The target is peptidyl-prolyl cis-trans isomerase from Lutibacter sp. HS1-25.

Target sequence: MPPSLGFGFYDRNNVPAGSVLIFDIKILKISTPEDEILAYLAENELEAQKSETGLYYIINKQGEGAVPTANSNVTVAYKGYFTNGTVFDQSDNGISFNLSQVIKGWQEGITYFNEGGEGILLIPPYLGYGYTDRLGIPAGSVLIFEIKLVKINN

Starting nanobody: QVQLVESGGGSVQAGGSLRLSCAASGVKLSGHTAGWFRQAPGKQREFVAAIMRAAGTTYYADSVKGRFTITRDNAKNTMYLQMDSLKPEDTAVYYCNAEPPLGVDDDDQYWGQGTQVTVSS

Predicted complex (target, then binder):
Amino acid sequence: MPPSLGFGFYDRNNVPAGSVLIFDIKILKISTPEDEILAYLAENELEAQKSETGLYYIINKQGEGAVPTANSNVTVAYKGYFTNGTVFDQSDNGISFNLSQVIKGWQEGITYFNEGGEGILLIPPYLGYGYTDRLGIPAGSVLIFEIKLVKINN
Amino acid sequence: QVQLVESGGGSVQAGGSLRLSCAASGVKLSGHTAGWFRQAPGKQREFVAAIMRAAGTTYYADSVKGRFTITRDNAKNTMYLQMDSLKPEDTAVYYCNAEPPLGVDDDDQYWGQGTQVTVSS
């Protein structure tokens, strides 16, 4: 801690002491879920929209016809994976869900598509499974879903 | 009614092996993510292993990776946890669990009653 000055006691540098060494910390201390999502988007050369809840989404095909509500029953084909590419769940032909009973990122995100729509949802943990371990989903996971809204059942 | 029934627990010396079974009725395990949690005395319940419903991808807690293997027999609607190289730290009640895809509602999860595993040094 070089009381000499500028570098207060929190050595934030690499100079002798009291420096910003910094730092890092922070800079890398990442890894907020948002930072993880943005890194994934950049690494894959993707651009996403961000909603006011913090959901990131990409509409690849808007679809036609009806739009589901947050309480709709829908059939969705999907592939769910983590930012490292590991797949944790998948349904090629689709499974029916009541949107009021699934993770919040889906309850919101599926409503951005018309029937037949396709896209990607990038979901921070607070809109996903949260910060407690679940079967096969580590606490604090960012979830990425490639989805196709196959059908609105009601 | 949905039931998950564990079996295969017991006592074993460190370094030994046990195989747990979880037989399901009233629900198809192949349509759910299924797996195991454990709870040792005085500790919170912790994740052990899971097998995903569709592709059968498996996941393991770091503490058991390489020693435990989860499998599922869809014809028997039963999943298994092969536990090798057991350590005293693996002593716990082991619970099987099944969850519907994407569900967050506790009422959508099914739990077994638990089976005791005791590993003595």

The contacts and effects described here are all computed by a structure prediction model, not measured, and may not reflect real binding.

## Round 1: K28T, L102F, G103S

This round joins one change in CDR1, K28T, to two in CDR3, L102F and G103S. The trio is inferior to the starting design by the score, so the start remains the current lead. In the start, the binder's L102 lies among the target's F97, V102, I103, W106 and F145, a largely nonpolar group, and its backbone hydrogen-bonds to I103 and Y129. G103 adds a backbone hydrogen bond to the target's R134, while K28 has no steady contact. With the three changes in place, the model no longer settles on a trustworthy placement, so there are no new contacts to compare. The drop can't be assigned to any one of them.

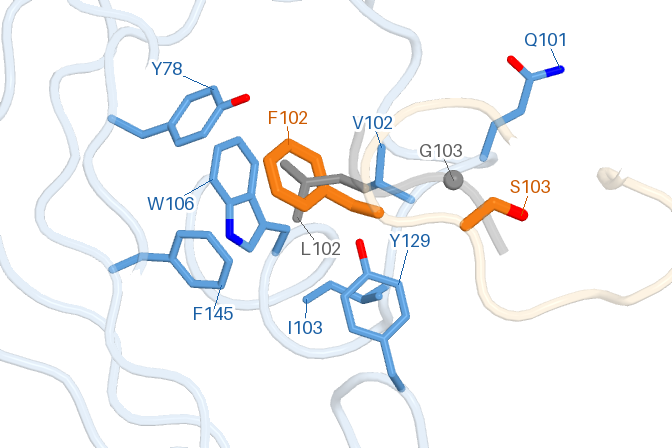
L102F and G103S near the target's Y78, V102, I103, W106, Y129 and F145, with the old side chains gray, the new ones orange and the target's residues blue. These views use one predicted model apiece and draw its polar contacts as dashes; the description keeps to bonds found in a majority of the models.

## Round 2: R53I, A54S, T57I, G103S

Three changes fall in CDR2 (R53I, A54S, T57I) and one in CDR3 (G103S). Together they are predicted to be beneficial, and this design becomes the current lead. The binder's R53 had made a salt bridge with the target's D89, hydrogen bonds to Y78 and the backbone of Q90, and contact with I95. I53 only grazes those four residues. Position 57 goes the other way: T57 hardly met the target's V87, whereas I57 rests against it. S54 stays at the edge of Q90, as A54 did, and S103 keeps the backbone hydrogen bond to R134. One likely contributor is the new nonpolar contact between I57 and V87, though four changes arrived at once. The arginine's polar contacts are evidently not essential in this combination.

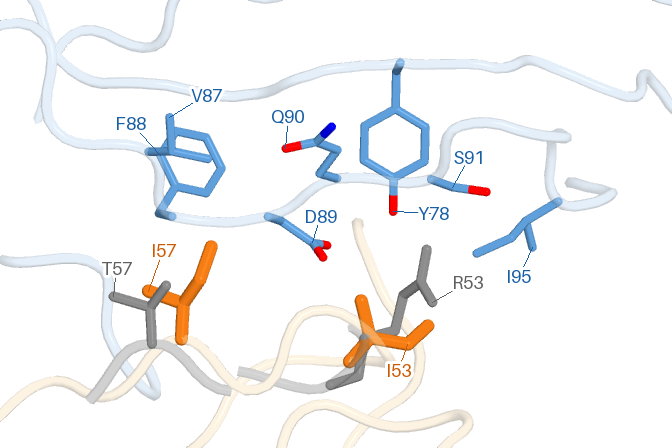
R53I and T57I beside the target's Y78, V87, F88, D89, Q90 and I95.

## Round 3: G31N

The only change is G31N, in CDR1. It is predicted to bind much better than the current lead and takes its place. G31 had no steady contact with the target; N31 reaches I95. Nearby, the backbones of the binder's I53 and S54 gain hydrogen bonds to D89, and S54 also pairs backbone to backbone with Q90. Some contacts disappear: T33 and F37 leave L135, and M52 leaves F88. Glycine has no side chain to offer, so the gain probably begins with asparagine supplying one at this edge of the interface. Because nothing else was altered, the large effect belongs to this change.

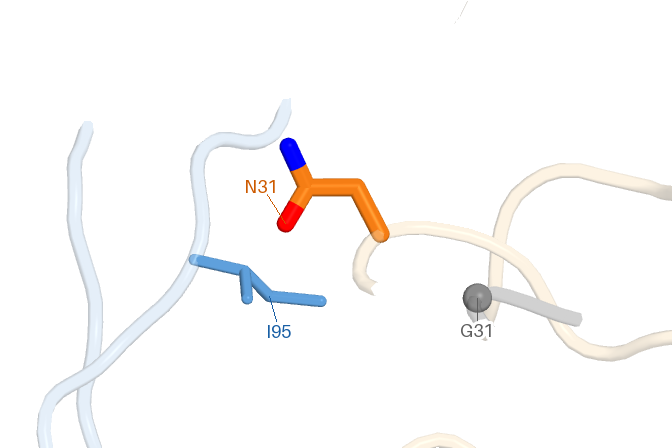
G31N next to the target's I95.

## Round 4: S30D, L102N, S103D

Here S30D in CDR1 is combined with L102N and S103D in CDR3. The set is computed to be strongly unfavorable, and the round 3 design stays as the current lead. There, S30 just reaches the target's I95, L102 sits against F97, V102, W106 and F145, and the backbone of S103 bonds to R134. The model finds no dependable placement for the altered binder, so the fate of each contact is unknown. A plausible reason is that polar asparagine is a poor substitute for leucine among such nonpolar neighbors, but the two added acids could matter as well.

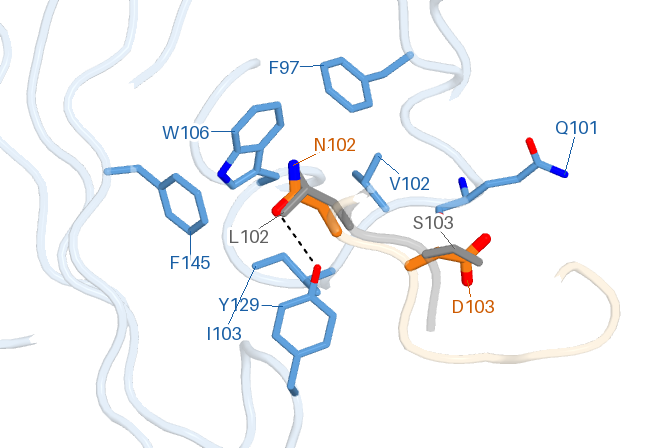
L102N and S103D around the target's F97, V102, I103, W106, Y129 and F145.

## Round 5: A34N, A55E, V104I

The changes are A34N in CDR1, A55E in CDR2 and V104I in CDR3. As a group they are superior to the current lead by the score, and they are carried forward. Neither N34 nor E55 has a steady contact with the target, and the alanines they replace had none either. I104 keeps V104's contact with the target's I103 and adds Y129, as might be expected of a slightly larger nonpolar side chain. N31, unchanged in this round, now hydrogen-bonds to S96, both its side chain and its backbone. Against that, Y59 loses a hydrogen bond to the backbone of F88, and L102 loses its backbone bond to Y129. The separate contributions remain unknown.

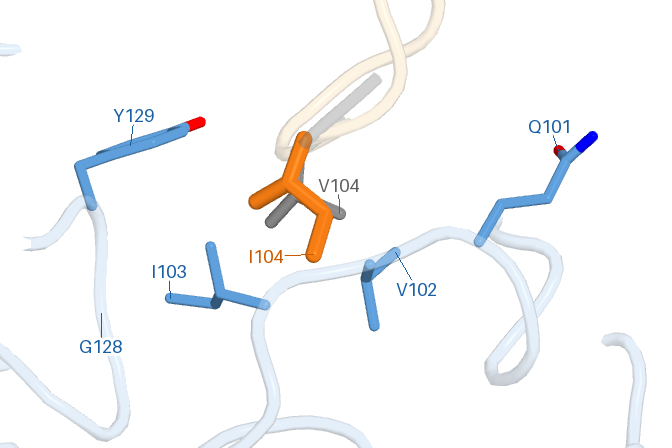
V104I near the target's Q101, V102, I103 and Y129.

## Round 6: N31K, M52V, Y59W

This round alters CDR1 with N31K and CDR2 with M52V and Y59W. The combination is predicted to be highly deleterious, and the current lead is unchanged. K31 gives up asparagine's hydrogen bonds to the target's S96 and only skims I95. V52 still touches D89, as M52 did. W59 trades Y59's contact with L135 for T86 and F88, while keeping G136. S54 also loses its backbone bond to D89, although L102 regains one to Y129. The missing hydrogen bonds at position 31 are a reasonable suspect, but the three changes can't be separated.

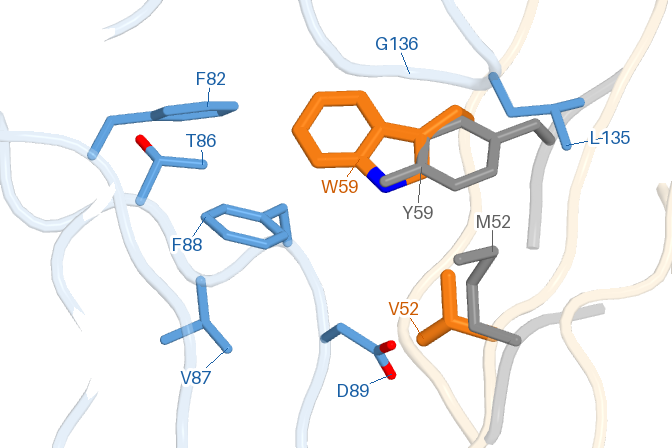
M52V and Y59W with the target's T86, F88, D89, L135 and G136.

## Round 7: M52R, I53V, L102F

M52R and I53V lie in CDR2, L102F in CDR3. The trio is predicted to bind worse than the current lead, which stays in place. On paper, little is lost at the altered positions. R52 keeps contact with the target's D89 and adds hydrogen bonds to the backbones of F88 and L135; V53 retains I53's contacts with D89 and I95; F102 keeps its neighbors and also meets Y78. The losses are elsewhere: N31 no longer hydrogen-bonds to S96, and I104 parts from I103. Those may outweigh the additions, but the contacts don't show which change is responsible.

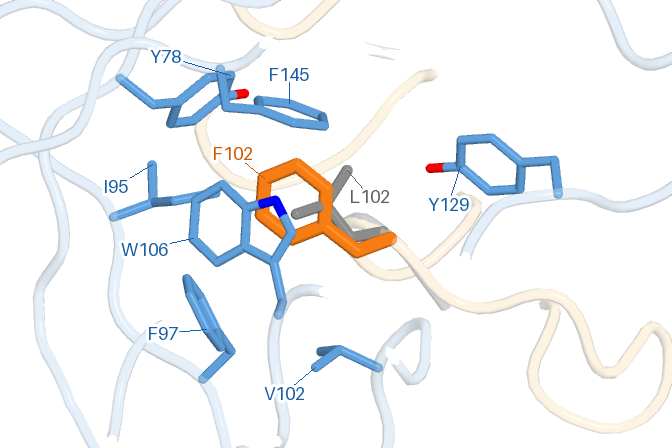
L102F among the target's Y78, F97, V102, W106, Y129 and F145.

## Round 8: P101R

P101R, in CDR3, is tested alone. It is far inferior by the score, so the current lead holds. P101 rests against the target's I95 and F97. R101 keeps I95, loses F97, and forms a salt bridge with D89 and a hydrogen bond to Y78. Even D106 of the binder gains a salt bridge with R134. Yet N31 loses its hydrogen bonds to S96, and Y59 its contact with L135. Swapping a compact nonpolar residue for a long charged one seems to cost more than the new polar contacts return.

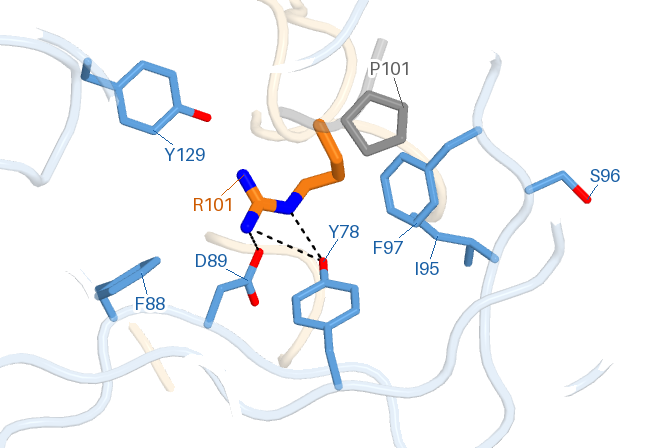
P101R beside the target's Y78, D89, I95 and F97.

## Round 9: E99H, P101L, D106F, D108P

All four changes, E99H, P101L, D106F and D108P, are in CDR3. Together they are computed to be very unfavorable, and the current lead stays. H99 replaces E99's salt bridge to the target's R134 with a hydrogen bond. L101 gives up I95 and F97 for Y78. F106 rests on R134, which D106 had only approached, and P108 loses D108's slight contact with Q101. N31's hydrogen bonds to S96 vanish too. L101 is nonpolar like proline, so a greasy side chain alone may not be enough at 101, but the other three changes cloud that reading.

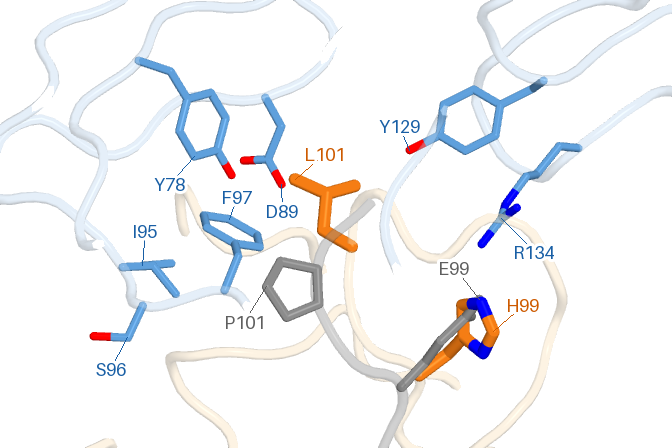
E99H and P101L near the target's Y78, I95, F97 and R134.

## Round 10: K28T, E99K, Q109D

K28T is in CDR1; E99K and Q109D are in CDR3. The three are predicted to be beneficial together, and the result becomes the current lead. Positions 28 and 109 have no steady contact before or after. At 99, the salt bridge with the target's R134 is replaced by a lysine of like charge close to it, which would normally be expected to repel. Elsewhere, the backbones of L102 and S103 gain hydrogen bonds to Y129, while S103 gives up its bond to R134 and I57 leaves D89. The contacts don't clearly explain the improvement.

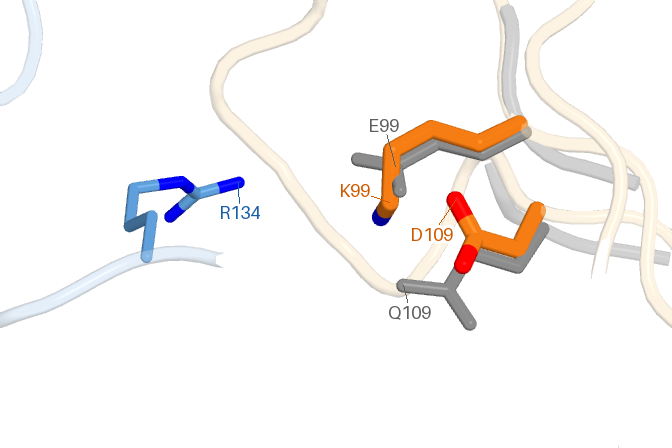
E99K and Q109D in the region of the target's R134.

## Round 11: N31G, Y59A, D106L

This round makes N31G in CDR1, Y59A in CDR2 and D106L in CDR3. The set is predicted to bind far worse, leaving the current lead as it was. G31 loses the hydrogen bond to the backbone of the target's S96 and nearly all contact with I95. A59 falls short of G136 and only grazes L135, and L106 can't form D106's salt bridge with R134. The backbone bonds from L102 and S103 to Y129 go as well. Each replacement removes something its predecessor offered, which fits the large drop without dividing the blame.

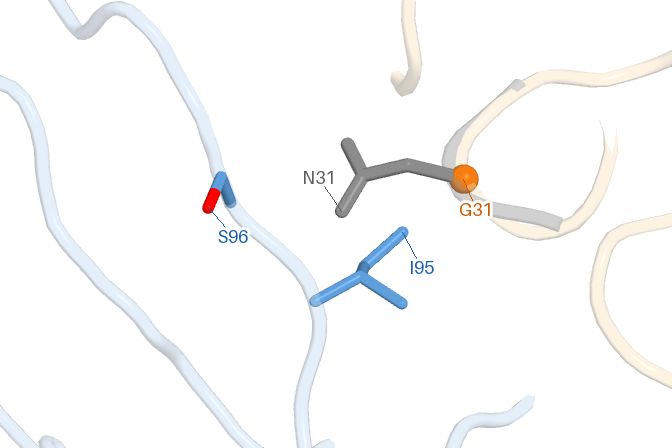
N31G at the target's I95 and S96.

## Round 12: I104W

A single change, I104W, is made in CDR3. It is predicted to be neutral, so the current lead is kept. W104 preserves the backbone pairing with the target's Q101 and the contacts with V102 and I103. It adds side-chain contact with Q101 but loses the backbone hydrogen bond to R134. Gain and loss may roughly cancel, which suggests that this position accepts a large aromatic side chain.

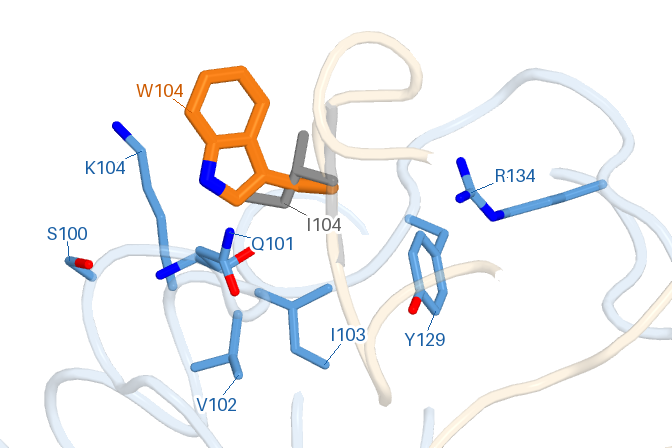
I104W by the target's Q101, V102, I103 and R134.

## Round 13: N31D, L102N, S103A

N31D is in CDR1, L102N and S103A in CDR3. The trio is far inferior by the score, and the current lead remains. D31 loses the hydrogen bond to the backbone of the target's S96 and barely reaches I95. N102 keeps its backbone bonds and its contacts with F97, W106 and F145, but not V102. A103 still bonds to Y129 through its backbone. A polar side chain among the nonpolar neighbors of position 102 is a likely burden, as is the lost bond at 31.

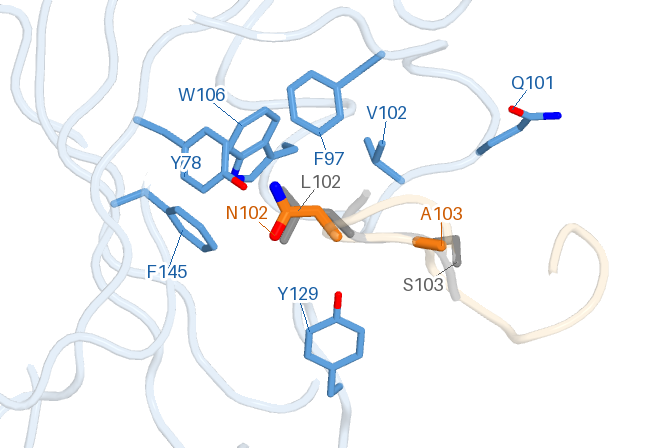
L102N and S103A around the target's F97, V102, W106, Y129 and F145.

## Round 14: I53N, L102V, S103G

I53N falls in CDR2, L102V and S103G in CDR3. They are computed to be strongly unfavorable as a set, and the current lead stands. In that lead, I53 touches the target's D89 and I95, L102 fills its nonpolar surroundings, and S103 bonds to Y129 through its backbone. The altered design has no reliable modelled placement, so its contacts can't be compared. Valine is nonpolar but smaller than leucine and may fill the site less well; I53N could equally be at fault.

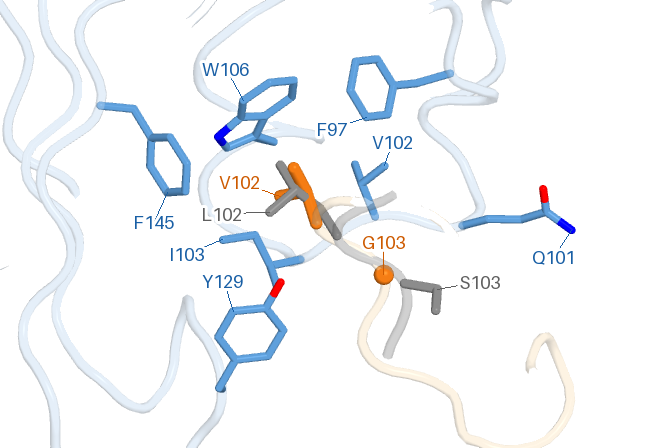
L102V and S103G with the target's F97, V102, I103, W106, Y129 and F145.

## Round 15: N31W

N31W, in CDR1, stands alone. It is predicted to be deleterious, and the current lead is retained. W31 still touches the target's I95 and S96, but the hydrogen bond to the backbone of S96 is gone. Contact alone therefore seems insufficient here; the polar bond probably matters too.

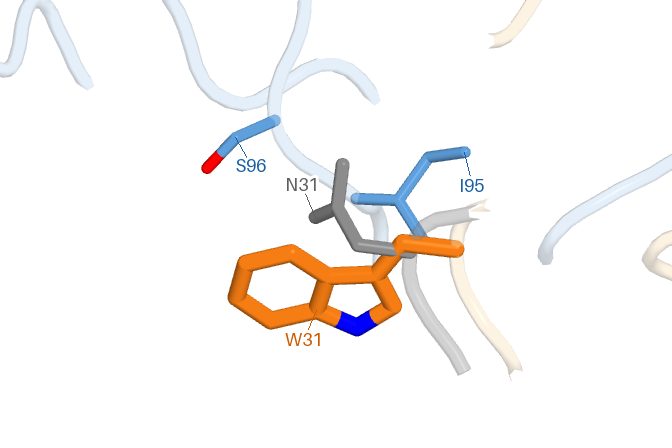
N31W against the target's I95 and S96.

## Round 16: S30P, T33S, Y59R, S103F

The changes are S30P and T33S in CDR1, Y59R in CDR2 and S103F in CDR3. Together they are predicted to bind much worse, so the current lead is not replaced. R59 gains a hydrogen bond to the backbone of the target's G136 but loses L135. F103 moves onto Q101 and V102, and its backbone bond to Y129 disappears. N31 loses S96, and P101 loses I95. P30 and S33 change little directly. The broad loss of contacts fits the result, but no single change can be held responsible.

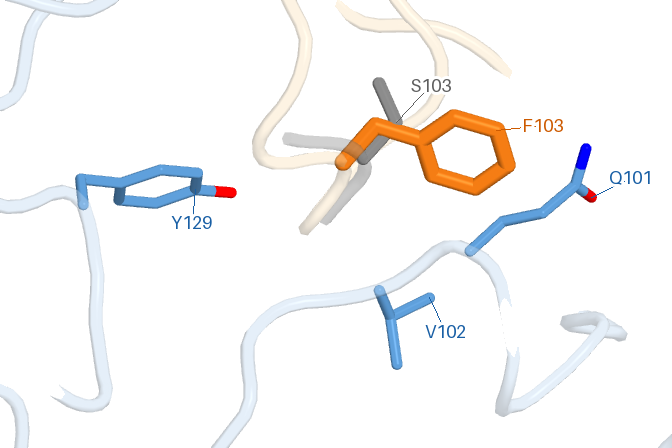
S103F near the target's Q101, V102 and Y129.

## The best design and what the target wants

The overall best is the round 10 design, predicted to be far superior to the start.

Final nanobody: QVQLVESGGGSVQAGGSLRLSCAASGVTLSNHTNGWFRQAPGKQREFVAAIMISEGITYYADSVKGRFTITRDNAKNTMYLQMDSLKPEDTAVYYCNAKPPLSIDDDDDYWGQGTQVTVSS

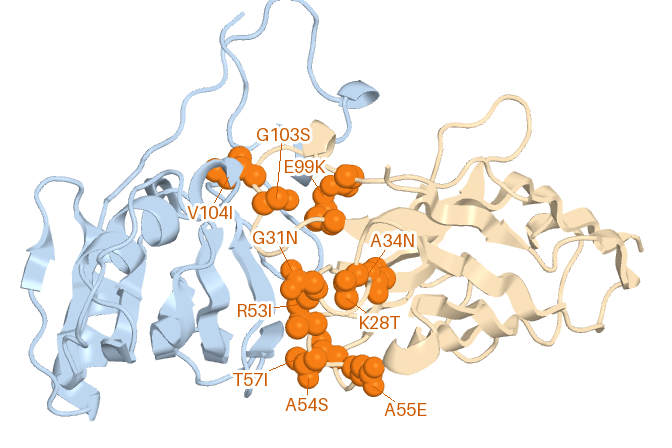
The whole final complex, with the target pale blue, the binder pale orange and the side chains that differ from the start shown as orange spheres.

The predictions favor a binder that places nonpolar side chains against the target's nonpolar surface and a few polar groups at its edges. Asparagine at 31 has the clearest support: it beats glycine by a wide margin alone, tryptophan is worse alone, and lysine, aspartate and a return to glycine all sit in losing sets. It appears to need both contact with I95 and a hydrogen bond to S96.

At 102, leucine suits the group formed by F97, V102, W106 and F145. Phenylalanine, asparagine and valine appear only in losing sets, so the preference is consistent but not isolated. Proline at 101 is better supported, since arginine alone is strongly unfavorable there; a salt bridge to D89 is no compensation.

In CDR2, isoleucine at 53 and 57 and tyrosine at 59 are the choices to keep, though each was judged only in company. Position 103 works mainly through its backbone, and serine is the safe choice there. Position 104 takes isoleucine or tryptophan about equally well. Aspartate at 106 can pair with R134, while lysine at 99 is tolerated for reasons the contacts leave open.

What to avoid, then, is polarity at 102, charge at 101, and any change at 31 that gives up the bond to S96.